# Designing a minibinder against a Pseudomonas PepSY domain

The target is a PepSY domain-containing protein from Pseudomonas, and the binder is a 94-residue minibinder. Every structure and every outcome described here was computed. Nothing was measured in a laboratory, so whether any of these designs truly binds is unknown.

Target sequence: MIEVKEAVQVAKAAANDFLGAEMTLEDLMLEEVELNPNNKTWVITLGFNVPNPNKYERLGTVLAGQIQTRKYKTFIIDSETGEFRSMKIREV

Starting binder sequence: SAALRAALEEALRVIRQILDLLAEDPQTGLTFRFEQEFPDGLEVVLRIRGGEVALYVRRDGGEARVEESRFRRPLSEEDREALYERLREAIESL

## The site

Two parts of the binder met the target in the starting model. Its first strand ran beside the target strand that holds Met29 to Asn36, a stretch rich in glutamates (Glu31, Glu32, Glu34) with hydrophobic residues between them. There the binder's Phe32 packed on the target's Val33, Phe34 packed on Leu35, and Arg33 formed a salt bridge with Glu32. The binder's first helix covered the target's Glu3, Val4 and Lys5, and also Trp42.

Each variant below was compared with the baseline, meaning the best design so far. A variant became the new baseline only if it was predicted to be better; otherwise its mutations were dropped.

## Histidine at position 17

The first variant put histidine in place of Gln17, on the binder's first helix. It was strongly disfavored by the calculation. In the baseline, Gln17 packed on the target's Glu3 and Val4, and its side chain hydrogen-bonded to the backbone of Val4. The variant's model was too uncertain to show what His17 did instead. A likely reason is that the bulkier, more rigid imidazole ring could not replace glutamine's flexible amide.

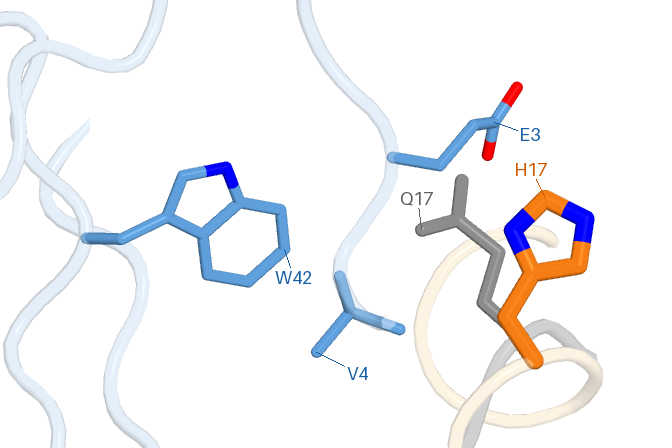
Histidine (orange) in place of the binder's Gln17 (gray), near the target's Glu3, Val4 and Trp42 (blue). Only one of the repeated predictions is pictured each time, with dashes for its possible hydrogen bonds; the discussion ignores those that don't recur across predictions.

## Glutamate at position 33

Next came glutamate in place of Arg33, in the middle of the binder's first strand. This was a poorer predicted binder. Arg33 had formed a salt bridge with the target's Glu32, and its backbone paired with that of Val33. No reliable pose came out for Glu33, but charge offers a probable explanation: the mutation put a negative side chain where the target is already negative.

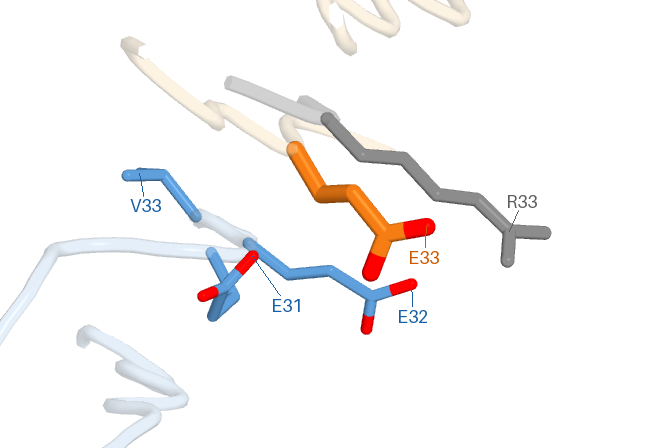
Glutamate in place of the binder's Arg33, laid onto the earlier pose, with the target's Glu31, Glu32 and Val33.

## Phenylalanine at position 14

Phenylalanine in place of Val14, on the first helix, was predicted to be harmful. Val14 had packed on the target's Trp42. An aromatic partner for tryptophan sounds attractive, yet phenylalanine is much larger than valine, and there may not have been room for it. The modelled interface was not trustworthy enough to confirm this.

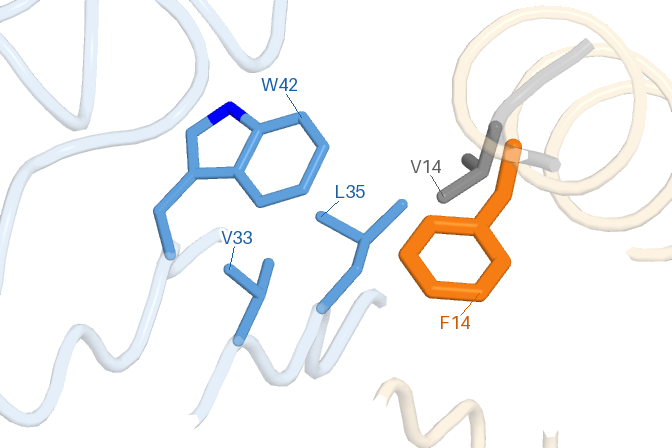
Phenylalanine in place of the binder's Val14, with the target's Val33, Leu35 and Trp42.

## Asparagine at position 31

With asparagine in place of Thr31, on the first strand, the design became a poorer predicted binder. Thr31 had made only slight contact with the target's Glu31, so little direct contact was at stake, and the new pose was unclear. The cause may lie in the strand itself, since asparagine is generally less at home in strands than the beta-branched threonine.

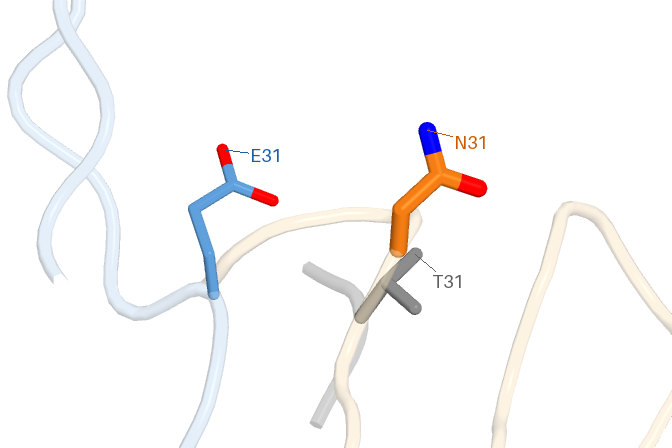
Asparagine in place of the binder's Thr31, beside the target's Glu31.

## Tyrosine at 33, leucine at 35, tyrosine at 37

This variant carried three mutations: tyrosine in place of Arg33, leucine in place of Glu35 and tyrosine in place of Glu37. Together they were predicted to be very harmful. Arg33 had its salt bridge with the target's Glu32, while Glu35 sat close to the target's Glu34, a pairing of like charges. Glu37, in the loop after the strand, had no steady contact. Losing the arginine's positive charge probably hurt, but the model gave no dependable new contacts, and the three effects cannot be separated.

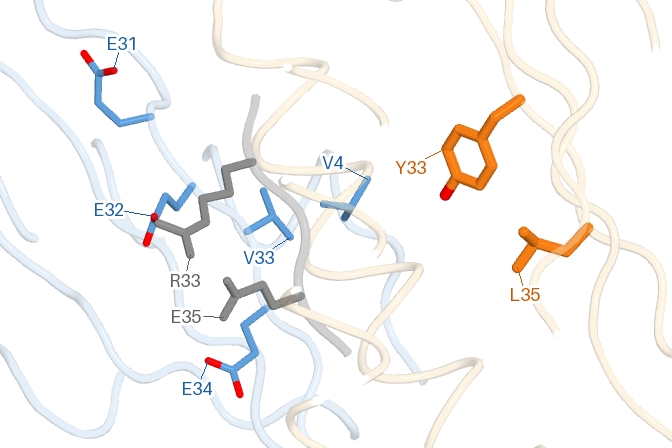
Tyrosine in place of the binder's Arg33 and leucine in place of Glu35, laid onto the earlier pose, with the target's Val4, Glu31, Glu32, Val33 and Glu34.

## Valine at position 34

Valine in place of Phe34, on the first strand, was disfavored by the calculation. Phe34 had packed on the target's Leu35. Valine is also hydrophobic but far smaller, so it probably covered less of that leucine. Its actual placement could not be modelled with confidence.

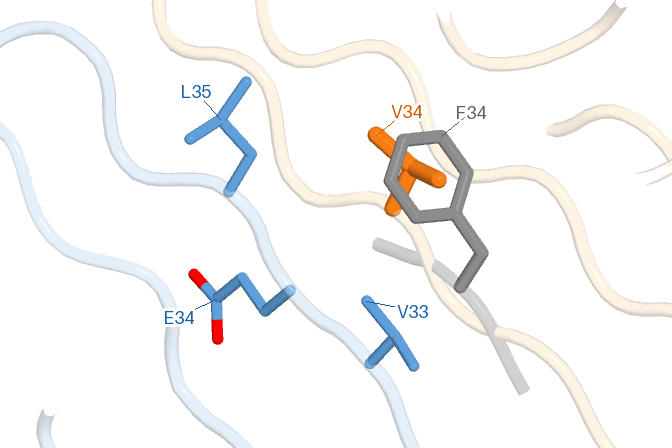
Valine in place of the binder's Phe34, laid onto the earlier pose, with the target's Val33, Glu34 and Leu35.

## Asparagine at 17, aspartate at 24, asparagine at 36

Three residues were shortened at once: asparagine replaced Gln17, aspartate replaced Glu24 and asparagine replaced Gln36. The variant was a much poorer predicted binder. Gln17 had held the target's Val4 backbone, and Glu24, further along the helix, had formed a salt bridge with Lys5. Gln36 had no steady contact. Each new side chain keeps the old chemistry but is one carbon shorter, so lost reach is a plausible cause. With no firm pose, the blame cannot be assigned to any one of them.

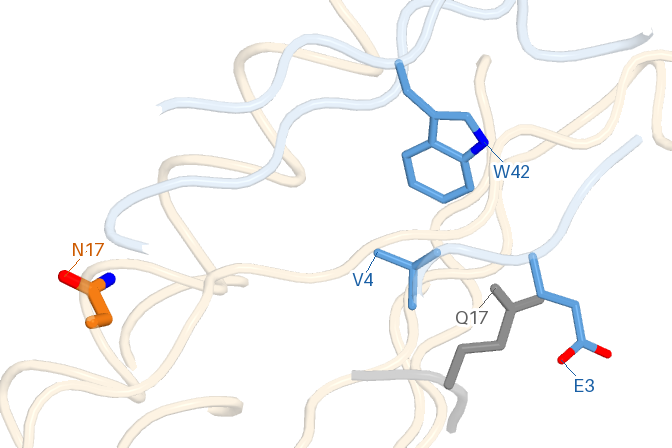
Asparagine in place of the binder's Gln17, laid onto the earlier pose, with the target's Glu3, Val4 and Trp42.

## Tryptophan at 34, alanine at 35, leucine at 37

Here tryptophan replaced Phe34, alanine replaced Glu35 and leucine replaced Glu37. The combination was heavily disfavored by the calculation. It removed the negative charge at 35 that sat near the target's Glu34, but it also changed Phe34, which had packed on Leu35. Tryptophan may simply have been too large there. The new contacts were unresolved, so this remains a guess about one mutation of three.

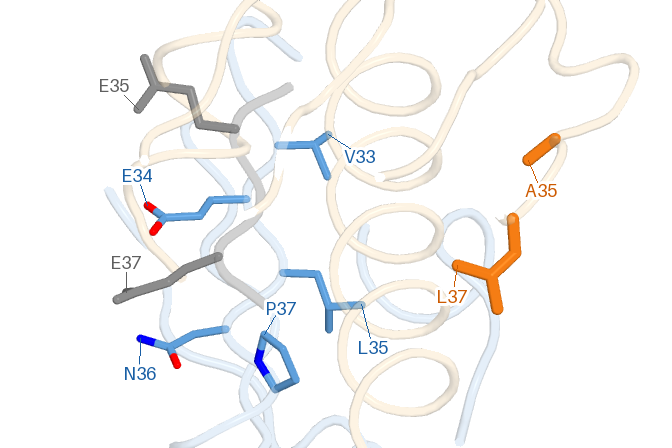
Leucine in place of the binder's Glu37 and alanine in place of Glu35, laid onto the earlier pose, with the target's Val33, Glu34, Leu35, Asn36 and Pro37.

## Isoleucine at position 35

Isoleucine in place of Glu35, as a single mutation, was predicted to be very helpful, and it became the new baseline. The old glutamate had sat near the target's Glu34, like charge beside like charge. Ile35 packed on Glu34 instead, and its backbone hydrogen-bonded with that of Leu35. Nearby, the backbone of the binder's Glu37 gained a hydrogen bond to Asn38, while Arg33 lost its salt bridge with Glu32. The gain probably came from removing the repulsion and adding a side chain that suits a strand.

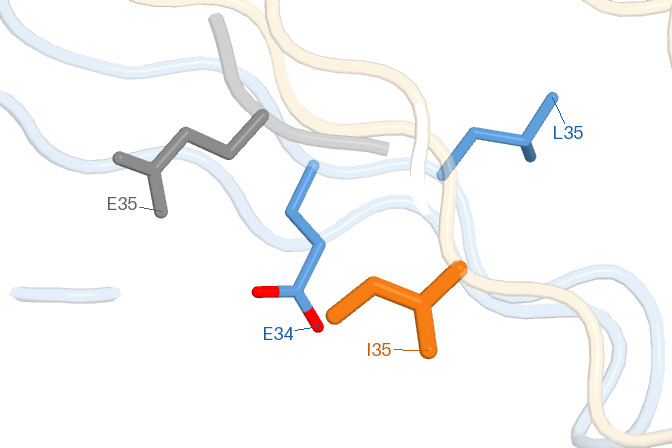
Isoleucine in place of the binder's Glu35, with the old binder laid onto the new pose, beside the target's Glu34 and Leu35.

## Asparagine at 27, valine at 28, isoleucine at 31

On the Ile35 baseline, asparagine replaced Gln27, valine replaced Thr28 and isoleucine replaced Thr31. This was a far poorer predicted binder. Gln27, in the loop before the strand, had packed on the target's Met29; Asn27 only grazed Met29 and Leu30, as did Val28. Position 31 kept its backbone hydrogen bonds with Glu31 and Val33, but Glu37 lost its backbone bond to Asn38. The shorter side chain at 27 may have contributed, though the mutations were not tested apart.

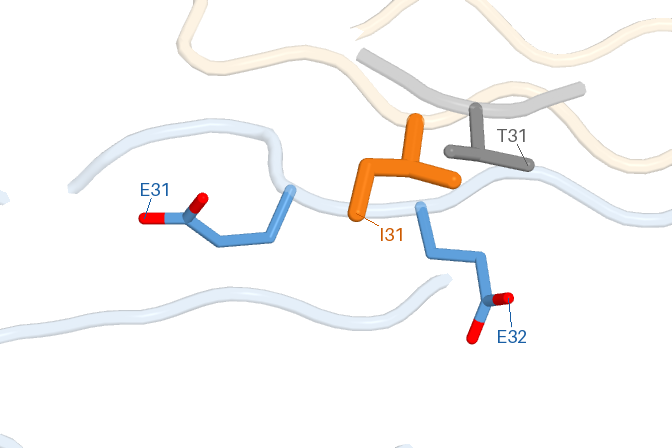
Isoleucine in place of the binder's Thr31, with the target's Glu31 and Glu32.

## Alanine at position 30

Alanine in place of Leu30, at the start of the binder's first strand, was predicted to be very harmful. The binder's Leu30 had packed on the target's own Leu30 and on Glu32, and Ala30 held no steady contact with either. Arg33 regained its salt bridge with Glu32 but no longer packed on Glu34, and the bond from Glu37 to Asn38 disappeared. The likeliest reason is the loss of hydrophobic bulk.

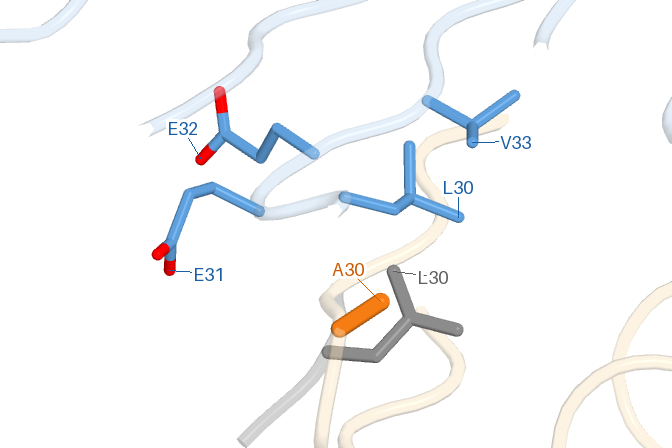
Alanine in place of the binder's Leu30, with the target's Leu30, Glu31, Glu32 and Val33.

## Serine at 29, phenylalanine at 36, alanine at 89

This variant combined serine in place of Gly29, phenylalanine in place of Gln36 and alanine in place of Glu89. It was strongly disfavored by the calculation. Ser29 touched the target's Leu30 and Glu31 as lightly as glycine had, and position 89, on the second helix, had no steady contact before or after. The visible change was at 36, where Gln36 had packed on Pro37 and Phe36 did not. That loss may matter, but the other two mutations cannot be cleared.

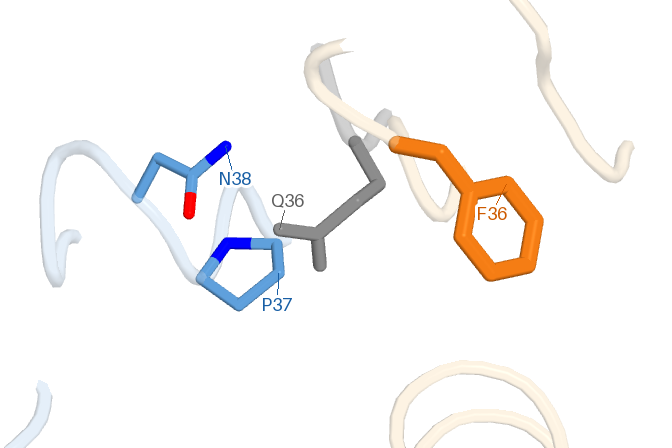
Phenylalanine in place of the binder's Gln36, with the target's Pro37 and Asn38.

## Asparagine at 27, valine at 28, phenylalanine at 36

Asparagine in place of Gln27 and valine in place of Thr28 returned, now with phenylalanine in place of Gln36. The result was a poorer predicted binder, even though the contacts looked richer. Asn27 still packed on Met29 and its backbone bonded with that of Leu30, Phe36 packed on both Leu35 and Pro37, and Arg33 and Asp25 formed salt bridges with the target's Glu32 and Lys12. The one listed loss was the bond from Glu37 to Asn38. These contacts do not explain the result.

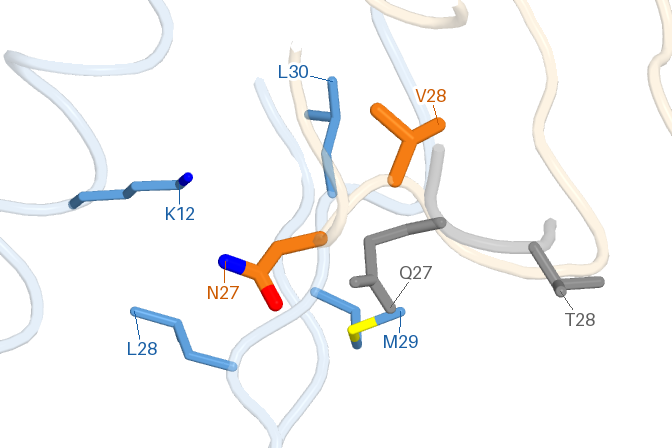
Asparagine in place of the binder's Gln27 and valine in place of Thr28, with the old binder laid onto the new pose, near the target's Lys12, Leu28, Met29 and Leu30.

## Phenylalanine at position 87

Phenylalanine in place of Leu87, on the second helix, was predicted to be very harmful. Neither side chain had a steady contact with the target, so any effect must have been indirect. Arg33 gained its salt bridge with Glu32 while Glu37 lost its bond to Asn38. A larger ring may have disturbed the binder's own packing, but the contacts cannot show that.

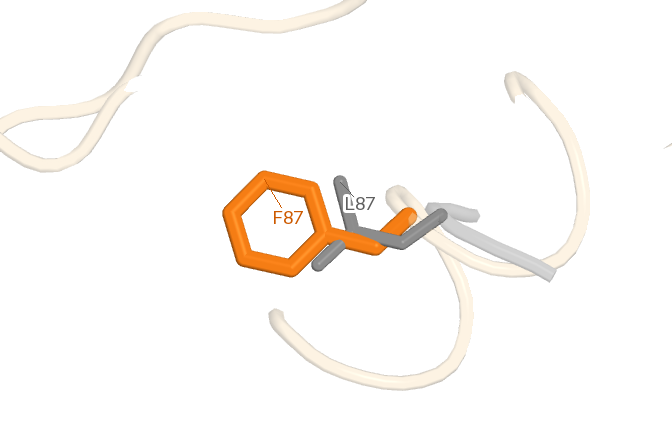
Phenylalanine in place of the binder's Leu87, with no target residue close enough to be drawn.

## Arginine at 2, asparagine at 27, glutamine at 37

Arginine replaced Ala2, asparagine replaced Gln27 and glutamine replaced Glu37. Together they made a much poorer predicted binder. Position 2 touched nothing steadily in either model. Asn27 kept its packing on Met29, and its side chain hydrogen-bonded to the backbone of Leu30. Gln37, however, lost the backbone bond to Asn38, and Ile35 no longer packed on Glu34. Those losses fit the outcome, but they cannot be traced to a single mutation.

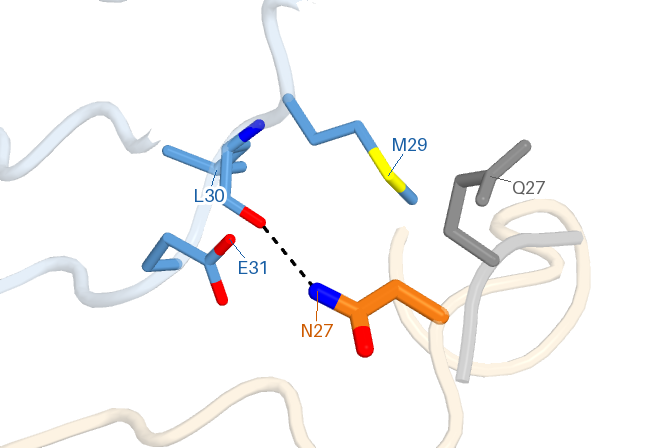
Asparagine in place of the binder's Gln27, with the target's Met29, Leu30 and Glu31.

## Glutamine at 24, tyrosine at 34, glutamine at 37

In this variant glutamine replaced Glu24, tyrosine replaced Phe34 and glutamine replaced Glu37. It was predicted to be far worse than the baseline. Glu24 had a salt bridge with the target's Lys5, which neutral glutamine cannot form. Phe34 had packed on Leu35 and Pro37, a greasy setting where tyrosine's hydroxyl may be unwelcome. The model was too unsure to say which change mattered more.

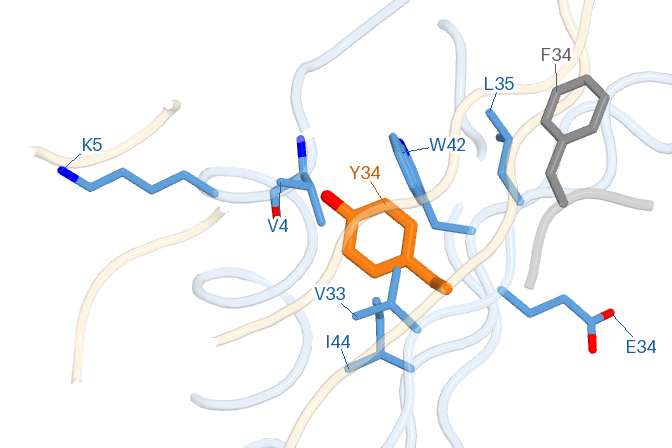
Tyrosine in place of the binder's Phe34, laid onto the earlier pose, with the target's Val4, Lys5, Val33, Glu34, Leu35, Trp42 and Ile44.

## Methionine at position 36

Methionine in place of Gln36, near the end of the first strand, was disfavored by the calculation. Met36 packed on Leu35 as well as Pro37, more than glutamine had managed. Around it, though, Arg33 stopped packing on Glu34, Phe34 lost Pro37, and Glu37 lost its bond to Asn38. The local gain was probably outweighed by what its neighbors gave up.

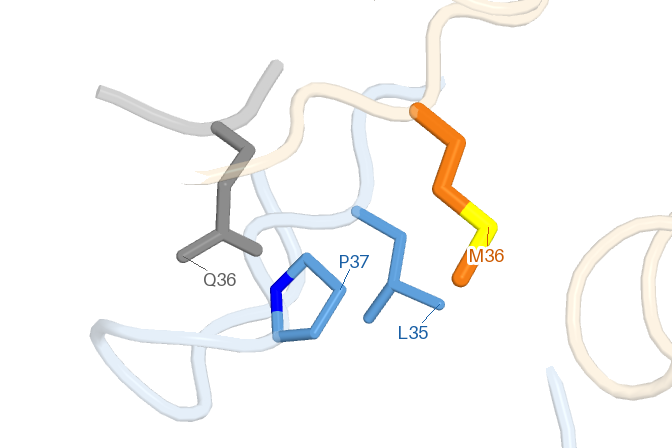
Methionine in place of the binder's Gln36, with the old binder laid onto the new pose, beside the target's Leu35 and Pro37.

## Histidine at position 30

Histidine in place of Leu30 was predicted to be harmful. The whole pose shifted: His30 packed on Met29 rather than on the target's Leu30 and Glu32, Thr31 lost its backbone bonds with Glu31 and Val33, and Gln17 no longer packed on Val4. New contacts from the binder's Leu21 to Lys5 and Val8 did not make up for this. A more polar ring was probably a poor substitute for leucine.

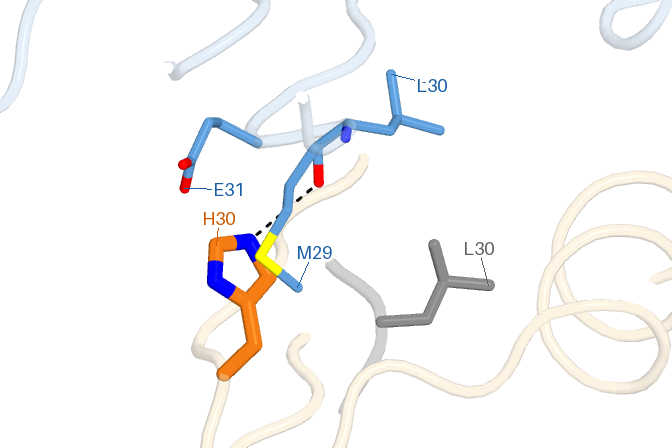
Histidine in place of the binder's Leu30, with the old binder laid onto the new pose, near the target's Met29, Leu30 and Glu31.

## Serine at 29, isoleucine at 31, glutamine at 37

Serine replaced Gly29, isoleucine replaced Thr31 and glutamine replaced Glu37. This variant was a better predicted binder and became the new baseline. Its contacts at these positions hardly changed: Ser29 still brushed Leu30 and Glu31, Ile31 kept both backbone hydrogen bonds, and the backbone of Gln37 kept its bond to Asn38. The contacts therefore do not explain the gain. Isoleucine's liking for strands may have helped, but the three mutations were never tested singly.

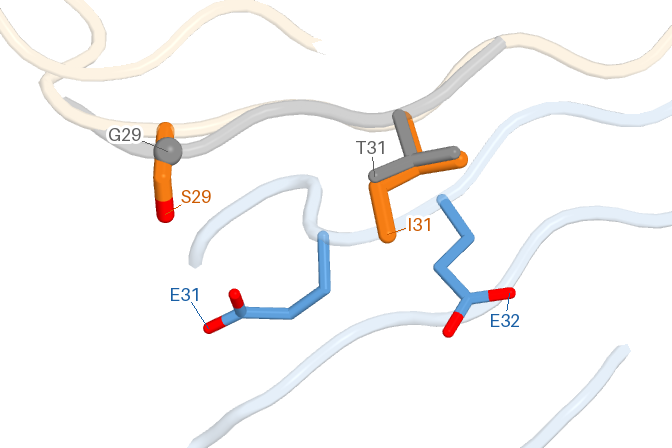
Isoleucine in place of the binder's Thr31 and serine in place of Gly29, with the target's Glu31 and Glu32.

## The final design

The best design overall is this last variant, which carries Ser29, Ile31, Ile35 and Gln37. It is predicted to be far better than the starting design, and its modelled interface is confident.

Final binder sequence: SAALRAALEEALRVIRQILDLLAEDPQTSLIFRFIQQFPDGLEVVLRIRGGEVALYVRRDGGEARVEESRFRRPLSEEDREALYERLREAIESL

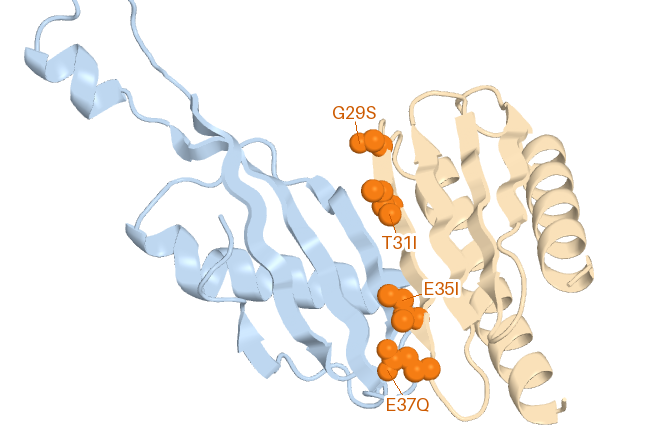
The whole final complex, with the target in pale blue, the binder in pale orange, and the side chains that differ from the start as orange spheres.

## What this target wants from a binder

The predictions favor a strand that pairs with the target's Glu31 to Leu35 and respects its alternation of acidic and hydrophobic residues. Position 35 gives the clearest lesson: next to the target's Glu34, isoleucine was strongly preferred to glutamate. Leucine and alanine failed there only in company with other mutations, so they are not ruled out. Position 33 calls for a positive charge among the glutamates. Glutamate alone was harmful, and tyrosine did poorly within a group.

Position 30 wants leucine's hydrophobic bulk, since both alanine and histidine were harmful. Position 34 favors phenylalanine: valine was worse on its own, while tryptophan and tyrosine fell short in combinations. At position 36 glutamine is the safest choice. Methionine alone was worse, and the asparagine and phenylalanine variants also lost, though never as single mutations. At position 31, asparagine alone was harmful; isoleucine appeared in one losing group and one winning group, so its own value is open. The same caution covers glutamine at 37, where keeping the backbone bond to Asn38 looks desirable but is no guarantee.

On the helix, the predictions favor glutamine at 17, to hold the Val4 backbone, and a compact valine at 14 against Trp42. Glutamate at 24 suits Lys5, although its replacements were tested only alongside other mutations. What to avoid is negative charge facing the target's glutamates, loss of hydrophobic bulk at 30 and 34, and the assumption that more contacts mean a better design. Several variants gained contacts and were still predicted to bind less well, and the change at Leu87 shows that a residue far from the target can matter too.